# Designing a nanobody against the ribosome maturation factor RimP from Treponema

The target is the ribosome maturation factor RimP from Treponema.

Target sequence: MEFILKKDIPYFSDCEPLVENSGFKLVDLNVFKRQDSWQVKAVIKGEKGVSVKDCASIHRILQARLEAILSSQDVVMEVSSPGINRVIKRSTELFAFKGEQAEIWDSAITEWRRGILKEVTEKNVTLTVNDTDIVIPYENIKKARCNL

Starting nanobody, numbered sequentially along the chain: QVQLVESGGGLVQAGDSLRLSCAASGRTFSDHAMGWFRQALGKEREFVAVISSNGSFLYYTDSVKGRFTISRDNAKNTVYLQMNSLKPEDTAVYYCARGKTDIFETDDGLGDVDYWGQGTQVTVSS

Backbone model:
């Protein structure tokens, strides 16, 4: 799992409030230029899942904002759900799964910890395992799975 | 009247790739969203992927995300589905679909469709 801060993900702070105001969480955002067009991959999460309708709605909002920020109308956007049993790629994704079941490979004990993701900060997570809170710093998280 | 003709299906082994094509008749192809759906034996037709008329919106069902890529060529009136890392559970008849408008925006995508192709069989053996 890559450690990264939300502020270091390009355009994440511009997009996250728009997604949240629509009733979803922004799990991840990738924005990059390929040849003559901007490529955007947004992963969103909803309490009742994510439908084609939901993705189309989020697309309209994010497309308008990103066209303005990038000064380009040539923006191709994929909007998707996180997928079941998601392998977390970047630490910022964990914020969207707060309060949910997670599995973390903790290198400090060389074992999987499984429990409720109680808290997510910029430095660590708190996992509740059998009513016991365990604080795991990001440097000890080798692998994480969410949306179980 | 619009006709959609799929091609590129076949029998492959798990891990293989296939590219489906769908040729559309008519002069308004570039005004419409396009999609791929599939129906496995004994199951309901399900959404796979969609692309808006100008290509600015793409959406994939969870089970194909990262493996399948939808694209379109408006000059050739054709939509494609590149299917990589195929699994036995991808076995189905794949249908090309044309949207009523420039984007798919119903819950399951089915309500957006005005024309269906005849389907092409994809079979993935282990």
């Amino acid at each position: 799992m890559e450690f990264i801060l939300k502020k270091d993900i390009p355009y994440f702070s511009d997009c996250e409030p728009l997604v949240e105001n629509s009733g979803f969480k922004l799990v991840d955002l990738n924005v990059f230029k390929r040849q003559d067009s901007w490529q955007v991959k947004a992963v969103i999460k909803g309490e009742k899942g994510v439908s084609v309708k939901d993705c189309a709605s989020i697309h309209r909002i994010l497309q308008a904002r990103l066209e303005a920020i990038l000064s380009s109308q040539d923006v191709v956007m994929e909007v998707s759900s996180p997928g079941i049993n998601r392998v977390i790629k970047r630490s910022t994704e964990l914020f969207a799964f707060k309060g949910e079941q997670a599995e973390i490979w903790d290198s400090a004990i060389t074992e999987w910890r499984r429990g409720i993701l109680k808290e997510v900060t910029e430095k660590n997570v708190t996992l509740t395992v059998n009513d016991t809170d365990i604080v795991i710093p990001y440097e000890n998280i080798k692998k994480a799975r969410c949306n179980l | 009247q619009v006709q959609l003709v799929e091609s590129g299906g076949g029998l492959v082994q798990a891990g293989d790739s296939l590219r489906l094509s769908c040729a559309a008749s008519g002069r308004t192809f570039s005004d419409h969203a396009m999609g791929w759906f599939r129906q496995a034996l004994g199951k309901e037709r399900e959404f796979v992927a969609v692309i808006s008329s100008n290509g600015s919106f793409l959406y994939y069902t969870d089970s194909v995300k990262g493996r399948f890529t939808i694209s379109r060529d408006n000059a050739k009136n054709t939509v494609y589905l590149q299917m990589n890392s195929l699994k036995p559970e991808d076995t189905a008849v794949y249908y090309c679909a044309r949207g009523k408008t420039d984007i798919f925006e119903t819950d399951d995508g089915l309500g957006d469709v005005d024309y269906w192709g005849q389907g092409t069989q994809v079979t993935v053996s282990s």

Every structure and every binding outcome described here is computed, and however plausible it looks, none has been measured.

## 1. p.Phe57Leu

In terms of binding the target, p.Phe57Leu presumably makes the binder on par with the starting design. Phe57 sits in CDR2 and packs on Cys55, Ala56, His59 and Val79 of the target. Leu57 keeps only His59 and Val79. Nearby, the binder's Tyr59 picks up contacts with Val50, including a hydrogen bond to its backbone. Leucine is smaller but still nonpolar, so the new Tyr59 contacts may make up for what it gives up. The mutation is not carried forward, and Phe57 stays.

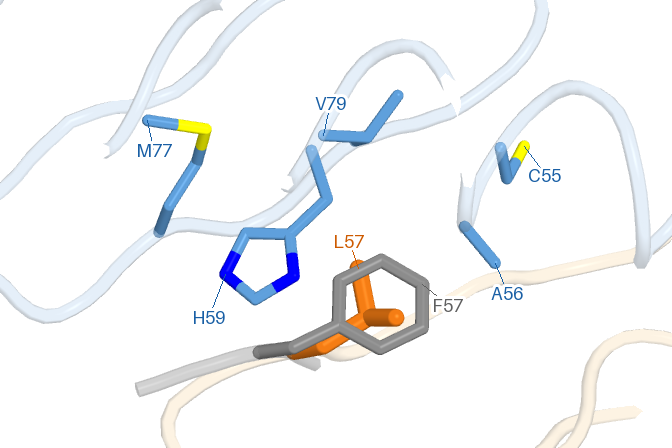
Close-up of p.Phe57Leu, old side chain gray and new one orange, with target residues Cys55, Ala56, His59, Met77 and Val79 in blue. The close-ups each come from a single predicted structure, whose polar contacts are dashed; only those that persist from model to model count as bonds in the text.

## 2. p.Ser56Thr, p.Tyr59Ser and p.Thr106Asn

If you make p.Ser56Thr, p.Tyr59Ser and p.Thr106Asn together in this binder, predicted binding to the target goes up. In CDR2, residue 56 keeps its backbone pairing with Met77, and as threonine its backbone also bonds to His59. Tyr59 packs on Val52 and Cys55; Ser59 instead uses its side chain to bond to the backbone of Val79. In CDR3, Thr106 pairs backbone to backbone with Lys53, whereas Asn106 makes only light contact with Val52 and Lys53. The binder's Asp62 also gains a bond to the backbone of Gly83. The new polar contacts plausibly outweigh the lost packing, but the three mutations can't be separated here. All three enter the working design.

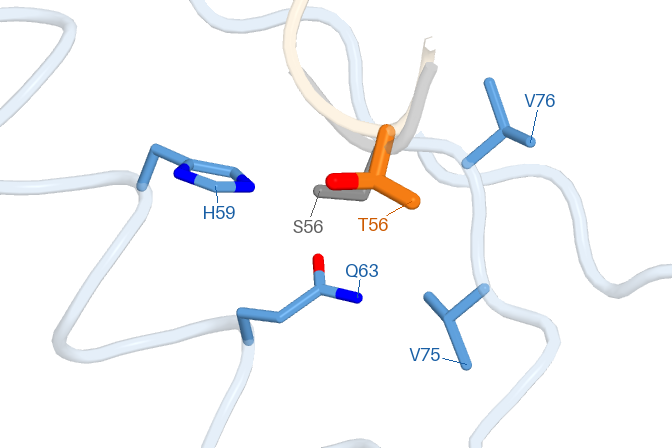
Close-up of p.Ser56Thr with target residues His59, Gln63, Val75 and Val76.

## 3. p.Phe104Gly and p.Asp107Tyr

Variant p.Phe104Gly with p.Asp107Tyr, scored against the target: a large predicted loss in affinity. Both positions are in CDR3. In the working design Phe104 lightly touches Val52 and Ala56, and Asp107 pairs backbone to backbone with Val52. The mutant can't be placed reliably on the target, so its new contacts can't be read. Glycine removes the whole aromatic side chain at 104, which may contribute, but tyrosine at 107 could be equally to blame. The working design is unchanged.

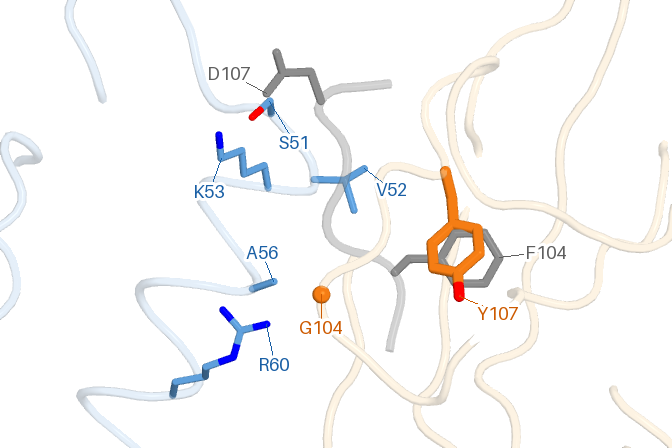
Close-up of p.Phe104Gly and p.Asp107Tyr, laid onto the earlier design's pose, with target residues Ser51, Val52, Lys53, Ala56 and Arg60.

## 4. p.Val50Phe, p.Phe104Gly and p.Asp107Glu

Benchmarked against the working design, the p.Val50Phe, p.Phe104Gly and p.Asp107Glu variant ranks far lower for predicted binding. Val50, in CDR2, has no steady contact with the target. Phe104 has its light touch on Val52 and Ala56, and Asp107 its backbone pairing with Val52. Again the model finds no dependable placement for the mutant. Asp107Glu preserves the negative charge, so the larger changes at 50 and 104 are the likelier suspects, though nothing here isolates them. None of the three is kept.

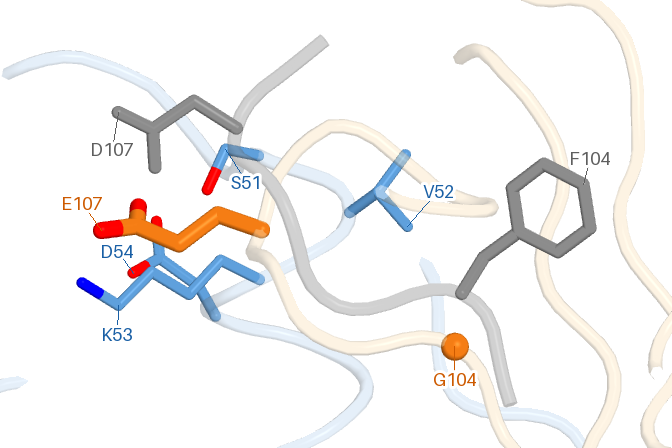
Close-up of p.Phe104Gly and p.Asp107Glu, laid onto the earlier design's pose, with target residues Ser51, Val52, Lys53 and Asp54.

## 5. p.Leu58Asn

Variant p.Leu58Asn behaves, in the predictions, as a badly compromised binder. Leu58 lies in the middle of the CDR2 contact, where its backbone pairs with Met77 and Val79 and its side chain packs on Glu78. With asparagine, the bound arrangement is no longer predicted with confidence. This is a single mutation, so the drop belongs to it alone. A likely reason is that asparagine's polar side chain replaces a greasy one at a packed position. Leu58 stays.

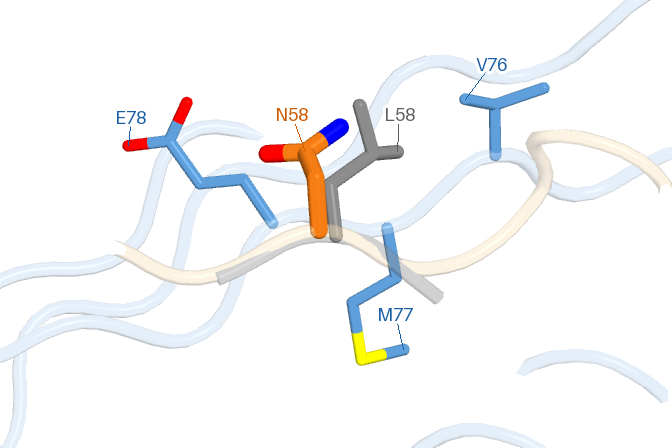
Close-up of p.Leu58Asn with target residues Val76, Met77 and Glu78.

## 6. p.Asn106Thr

In terms of binding the target, p.Asn106Thr presumably makes the binder superior to the working design. The mutation restores the starting residue in CDR3. Asn106 only grazes Val52 and Lys53, while Thr106 recovers the backbone pairing with Lys53. That regained pairing is the probable source of the gain. Because nothing else changes, the comparison also suggests that Asn106 was a drawback within the earlier triple mutant. Thr106 joins the working design, alongside Thr56 and Ser59.

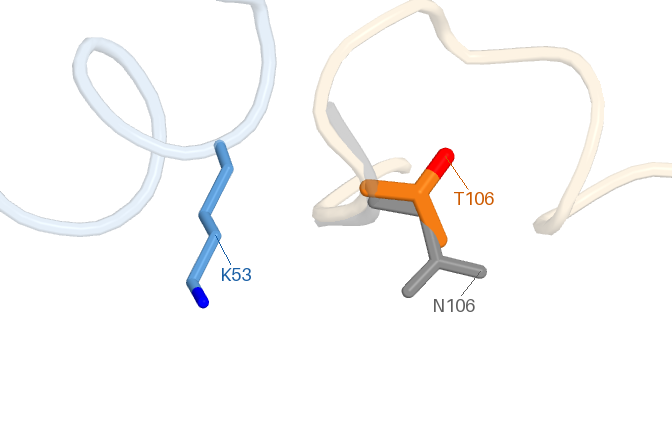
Close-up of p.Asn106Thr with target residue Lys53.

## 7. p.Phe57Trp and p.Thr106Pro

If you make p.Phe57Trp and p.Thr106Pro in this binder, predicted binding to the target goes down sharply. Phe57 packs on Cys55, Ala56, His59 and Val79, and Thr106 holds its backbone pairing with Lys53. Neither replacement can be located with confidence. Tryptophan is bulkier than phenylalanine and may not fit the same space, but proline at 106 is an equally open explanation. Both original residues are retained.

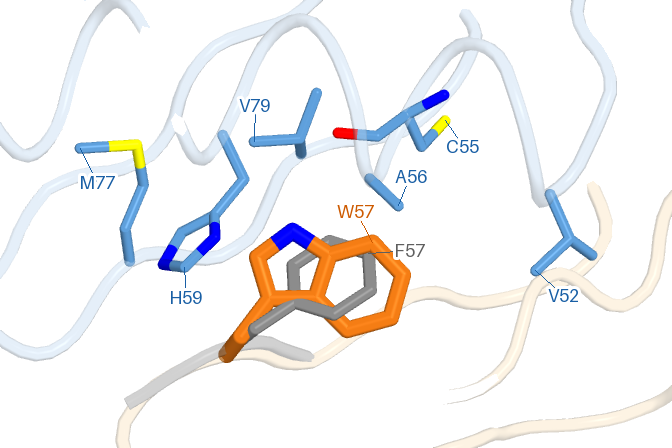
Close-up of p.Phe57Trp, laid onto the earlier design's pose, with target residues Val52, Cys55, Ala56, His59, Met77 and Val79.

## 8. p.Thr56Asn, p.Leu58Phe and p.Phe104Tyr

Variant p.Thr56Asn, p.Leu58Phe and p.Phe104Tyr, scored against the target: a large predicted loss in affinity. Thr56 contributes backbone bonds to His59 and Met77, Leu58 pairs through its backbone with Met77 and Val79, and Phe104 lightly meets Val52 and Ala56. The mutant gives no trustworthy bound model. Phenylalanine is larger than leucine and may crowd position 58, but the three effects remain tangled. The working design carries on without them.

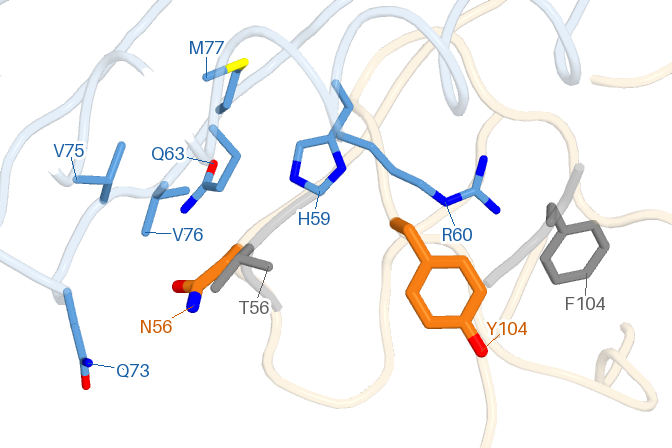
Close-up of p.Thr56Asn and p.Phe104Tyr, laid onto the earlier design's pose, with target residues His59, Arg60, Gln63, Gln73, Val75, Val76 and Met77.

## 9. p.Thr56Ser, p.Ser59Tyr and p.Phe104Tyr

Benchmarked against the working design, the p.Thr56Ser, p.Ser59Tyr and p.Phe104Tyr variant ranks far lower for predicted binding. Here the contacts can be read. Ser56 keeps the backbone bonds to His59 and Met77. Tyr59 returns to packing on Val52 and Cys55, at the cost of Ser59's bond to the Val79 backbone. Tyr104 loses the light touch on Val52 and Ala56, while Leu58 gains packing on Val76. These modest exchanges don't explain so large a drop. All three mutations are set aside.

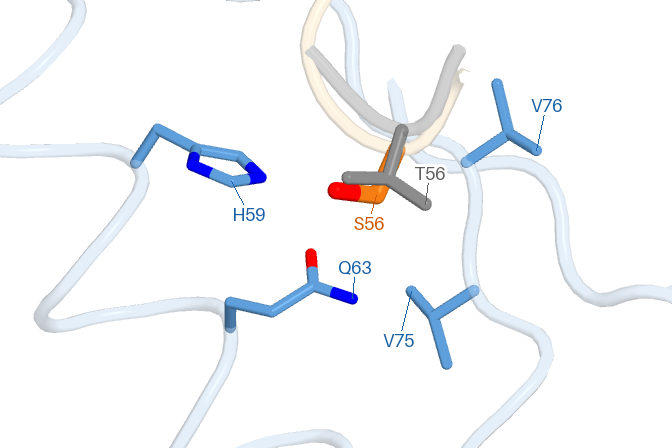
Close-up of p.Thr56Ser with target residues His59, Gln63, Val75 and Val76.

## 10. p.Asp107Leu

Variant p.Asp107Leu behaves as a compromised binder in the predictions. In CDR3, Asp107 packs on Ser51 and pairs backbone to backbone with Val52. Leu107 keeps the pairing but shifts its packing to Lys53. Since this mutation stands alone, the loss is its own. Leucine has neither charge nor polarity to offer beside Ser51 and Lys53, which probably makes it the poorer match. Asp107 stays.

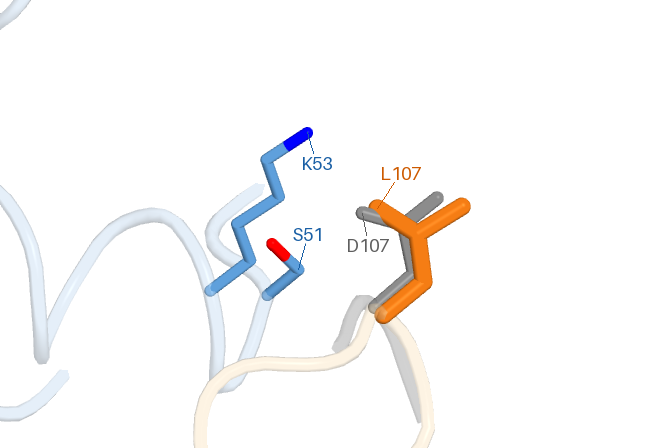
Close-up of p.Asp107Leu with target residues Ser51 and Lys53.

## 11. p.Ile103Leu, p.Phe104Gly and p.Gly109Asp

In terms of binding the target, p.Ile103Leu, p.Phe104Gly and p.Gly109Asp together presumably make the binder far inferior to the working design. All three lie in CDR3: Ile103 packs on Ala56, Phe104 brushes Val52 and Ala56, and Gly109 just reaches Val52. The mutant's placement is too uncertain to interpret. Asp109 would put a charge near nonpolar Val52, a possible penalty, but no single mutation can be blamed. The original three residues remain.

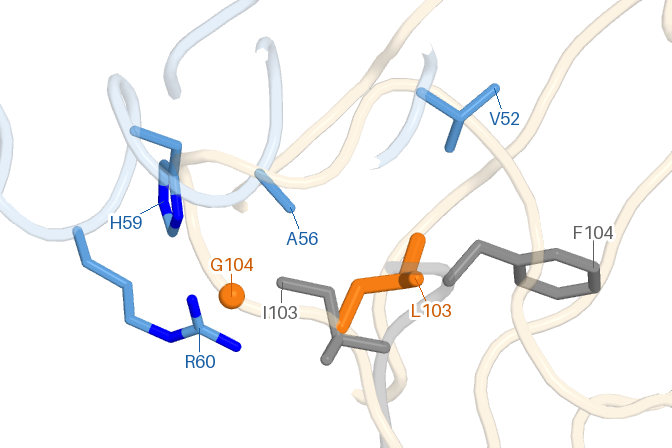
Close-up of p.Ile103Leu and p.Phe104Gly, laid onto the earlier design's pose, with target residues Val52, Ala56, His59 and Arg60.

## 12. p.Gly55Asn and p.Thr106Val

If you make p.Gly55Asn and p.Thr106Val in this binder, predicted binding to the target goes down by a wide margin. Gly55, in CDR2, makes slight contact with Val76, and Thr106 pairs with the Lys53 backbone. No reliable pose emerges for the mutant. Asparagine adds a side chain where glycine has none, which may cause crowding, though Val106 could also contribute. Neither mutation is adopted.

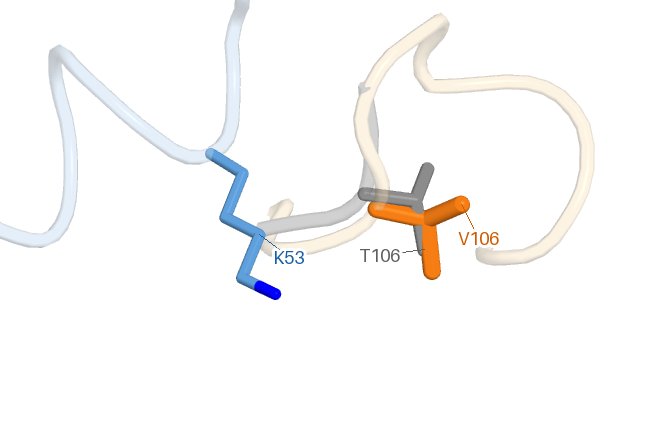
Close-up of p.Thr106Val with target residue Lys53.

## 13. p.Gly55Pro and p.Phe104His

Variant p.Gly55Pro with p.Phe104His, scored against the target: a large predicted loss in affinity. The same light contacts are at stake, Gly55 with Val76 and Phe104 with Val52 and Ala56. The model again leaves the mutant without a clear position. Histidine is aromatic but more polar than phenylalanine, so it may suit the nonpolar Val52 and Ala56 less well. Proline at 55 is just as plausible a cause. The working design keeps Gly55 and Phe104.

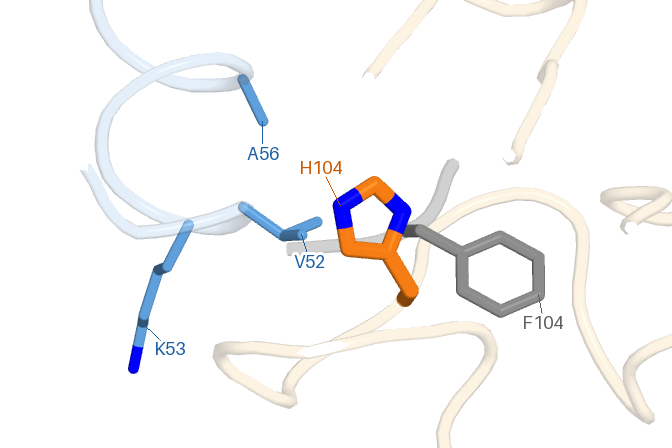
Close-up of p.Phe104His with target residues Val52, Lys53 and Ala56.

## 14. p.Thr56Ser and p.Asp107Glu

Benchmarked against the working design, the p.Thr56Ser and p.Asp107Glu variant ranks higher for predicted binding. Ser56 keeps the backbone pairing with Met77 but loses the bond to His59. Glu107 retains the backbone pairing with Val52 and now hydrogen-bonds to Ser51, although its negative charge lies close to the target's Asp54. Elsewhere, Asp62 gains a bond to Asn147, while Lys65 loses one to Ser80. Glutamate's longer acidic side chain may help by bonding Ser51, but the pair can't be split. Both mutations enter the working design.

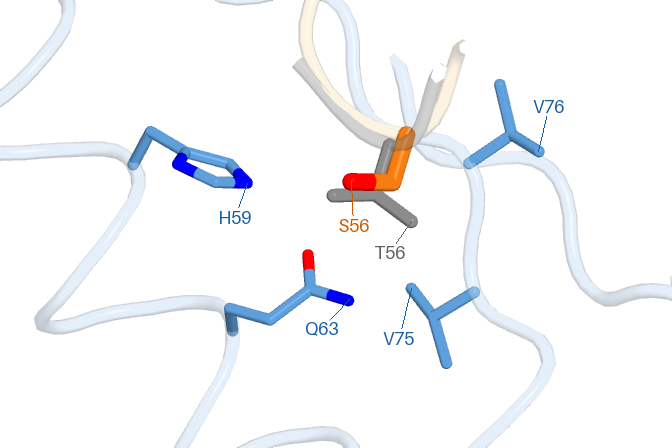
Close-up of p.Thr56Ser with target residues His59, Gln63, Val75 and Val76.

## 15. p.Ser56Thr, p.Ser59Tyr and p.Thr106Asn

Variant p.Ser56Thr, p.Ser59Tyr and p.Thr106Asn behaves as a severely compromised binder in the predictions. Thr56 regains its backbone bond to His59. Tyr59 packs on Val52, Cys55 and Ser80 but gives up the bond to the Val79 backbone. Asn106 again trades the Lys53 pairing for a glancing contact. Leu58 gains packing on Val76 and Lys65 a bond to Ser80, yet Asp62 loses its contacts with Gly83 and Ile84. The lost polar contacts probably matter, but the share of each mutation is unknown. The working design holds.

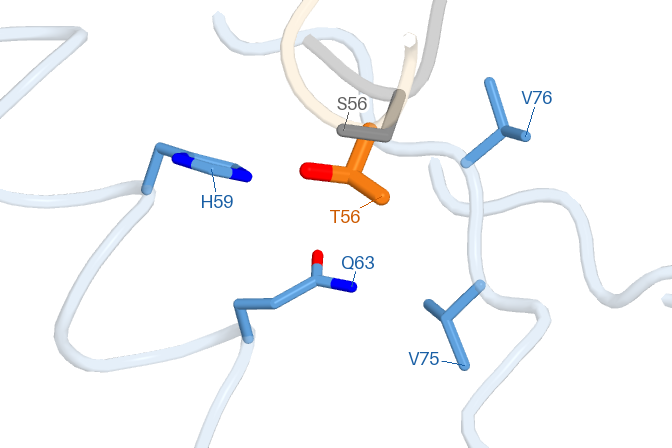
Close-up of p.Ser56Thr with target residues His59, Gln63, Val75 and Val76.

## 16. p.Ile103Asn, p.Thr106Tyr and p.Glu107Trp

In terms of binding the target, p.Ile103Asn, p.Thr106Tyr and p.Glu107Trp presumably make the binder far inferior to the working design. Ile103 lightly touches Ala56 and His59, Thr106 pairs with Lys53, and Glu107 bonds to Ser51 while pairing with Val52. The mutant can't be docked with any certainty. Tryptophan removes the acid that bonds to Ser51, one likely cost among three inseparable changes. None is carried forward.

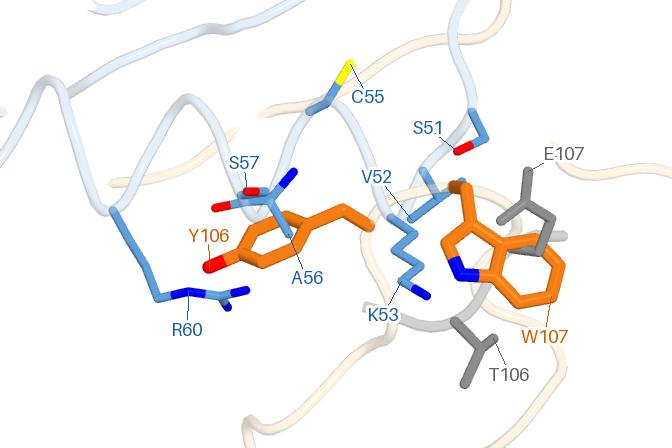
Close-up of p.Thr106Tyr and p.Glu107Trp, laid onto the earlier design's pose, with target residues Ser51, Val52, Lys53, Cys55, Ala56, Ser57 and Arg60.

## The final design

The best design is therefore the one reached with p.Thr56Ser and p.Asp107Glu. It differs from the start only by Ser59 and Glu107, and is predicted to bind far better.

Final sequence: QVQLVESGGGLVQAGDSLRLSCAASGRTFSDHAMGWFRQALGKEREFVAVISSNGSFLSYTDSVKGRFTISRDNAKNTVYLQMNSLKPEDTAVYYCARGKTDIFETEDGLGDVDYWGQGTQVTVSS

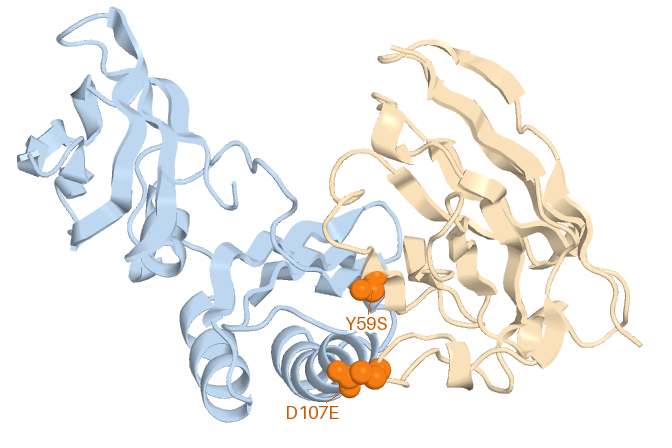
The whole final complex, target pale blue and binder pale orange, with the side chains that differ from the start as orange spheres.

## What this target wants from a binder

The predictions favor a CDR2 strand that pairs by backbone with Met77 and Val79. Leucine suits position 58, where asparagine alone costs a great deal. Position 57 wants a nonpolar side chain: phenylalanine and leucine come out alike, while tryptophan was tried only alongside another change. Position 59 appears to prefer small, polar serine, which reaches the Val79 backbone. Both mutants that restore tyrosine fall far, though always with companions. Position 56 accepts serine or threonine, with no clear winner.

In CDR3, threonine at 106 is favored over asparagine, a preference seen in isolation and matched by the backbone pairing with Lys53. Position 107 favors an acid near Ser51: leucine alone is worse, and glutamate appears in the best design, although its separate contribution is unproven. Phenylalanine at 104 is best left alone, since every mutant that replaces it does much worse, but it was never changed by itself. The same caution covers Gly55 and Ile103.

Some contacts were never tested by mutation. In the final model Glu105 forms a salt bridge with Arg60, Lys65 forms one with Glu78, and Asp62 bonds around Ser81 to Ile84 and to Asn147. Keeping those charges is sensible, but that advice rests on the modelled contacts alone.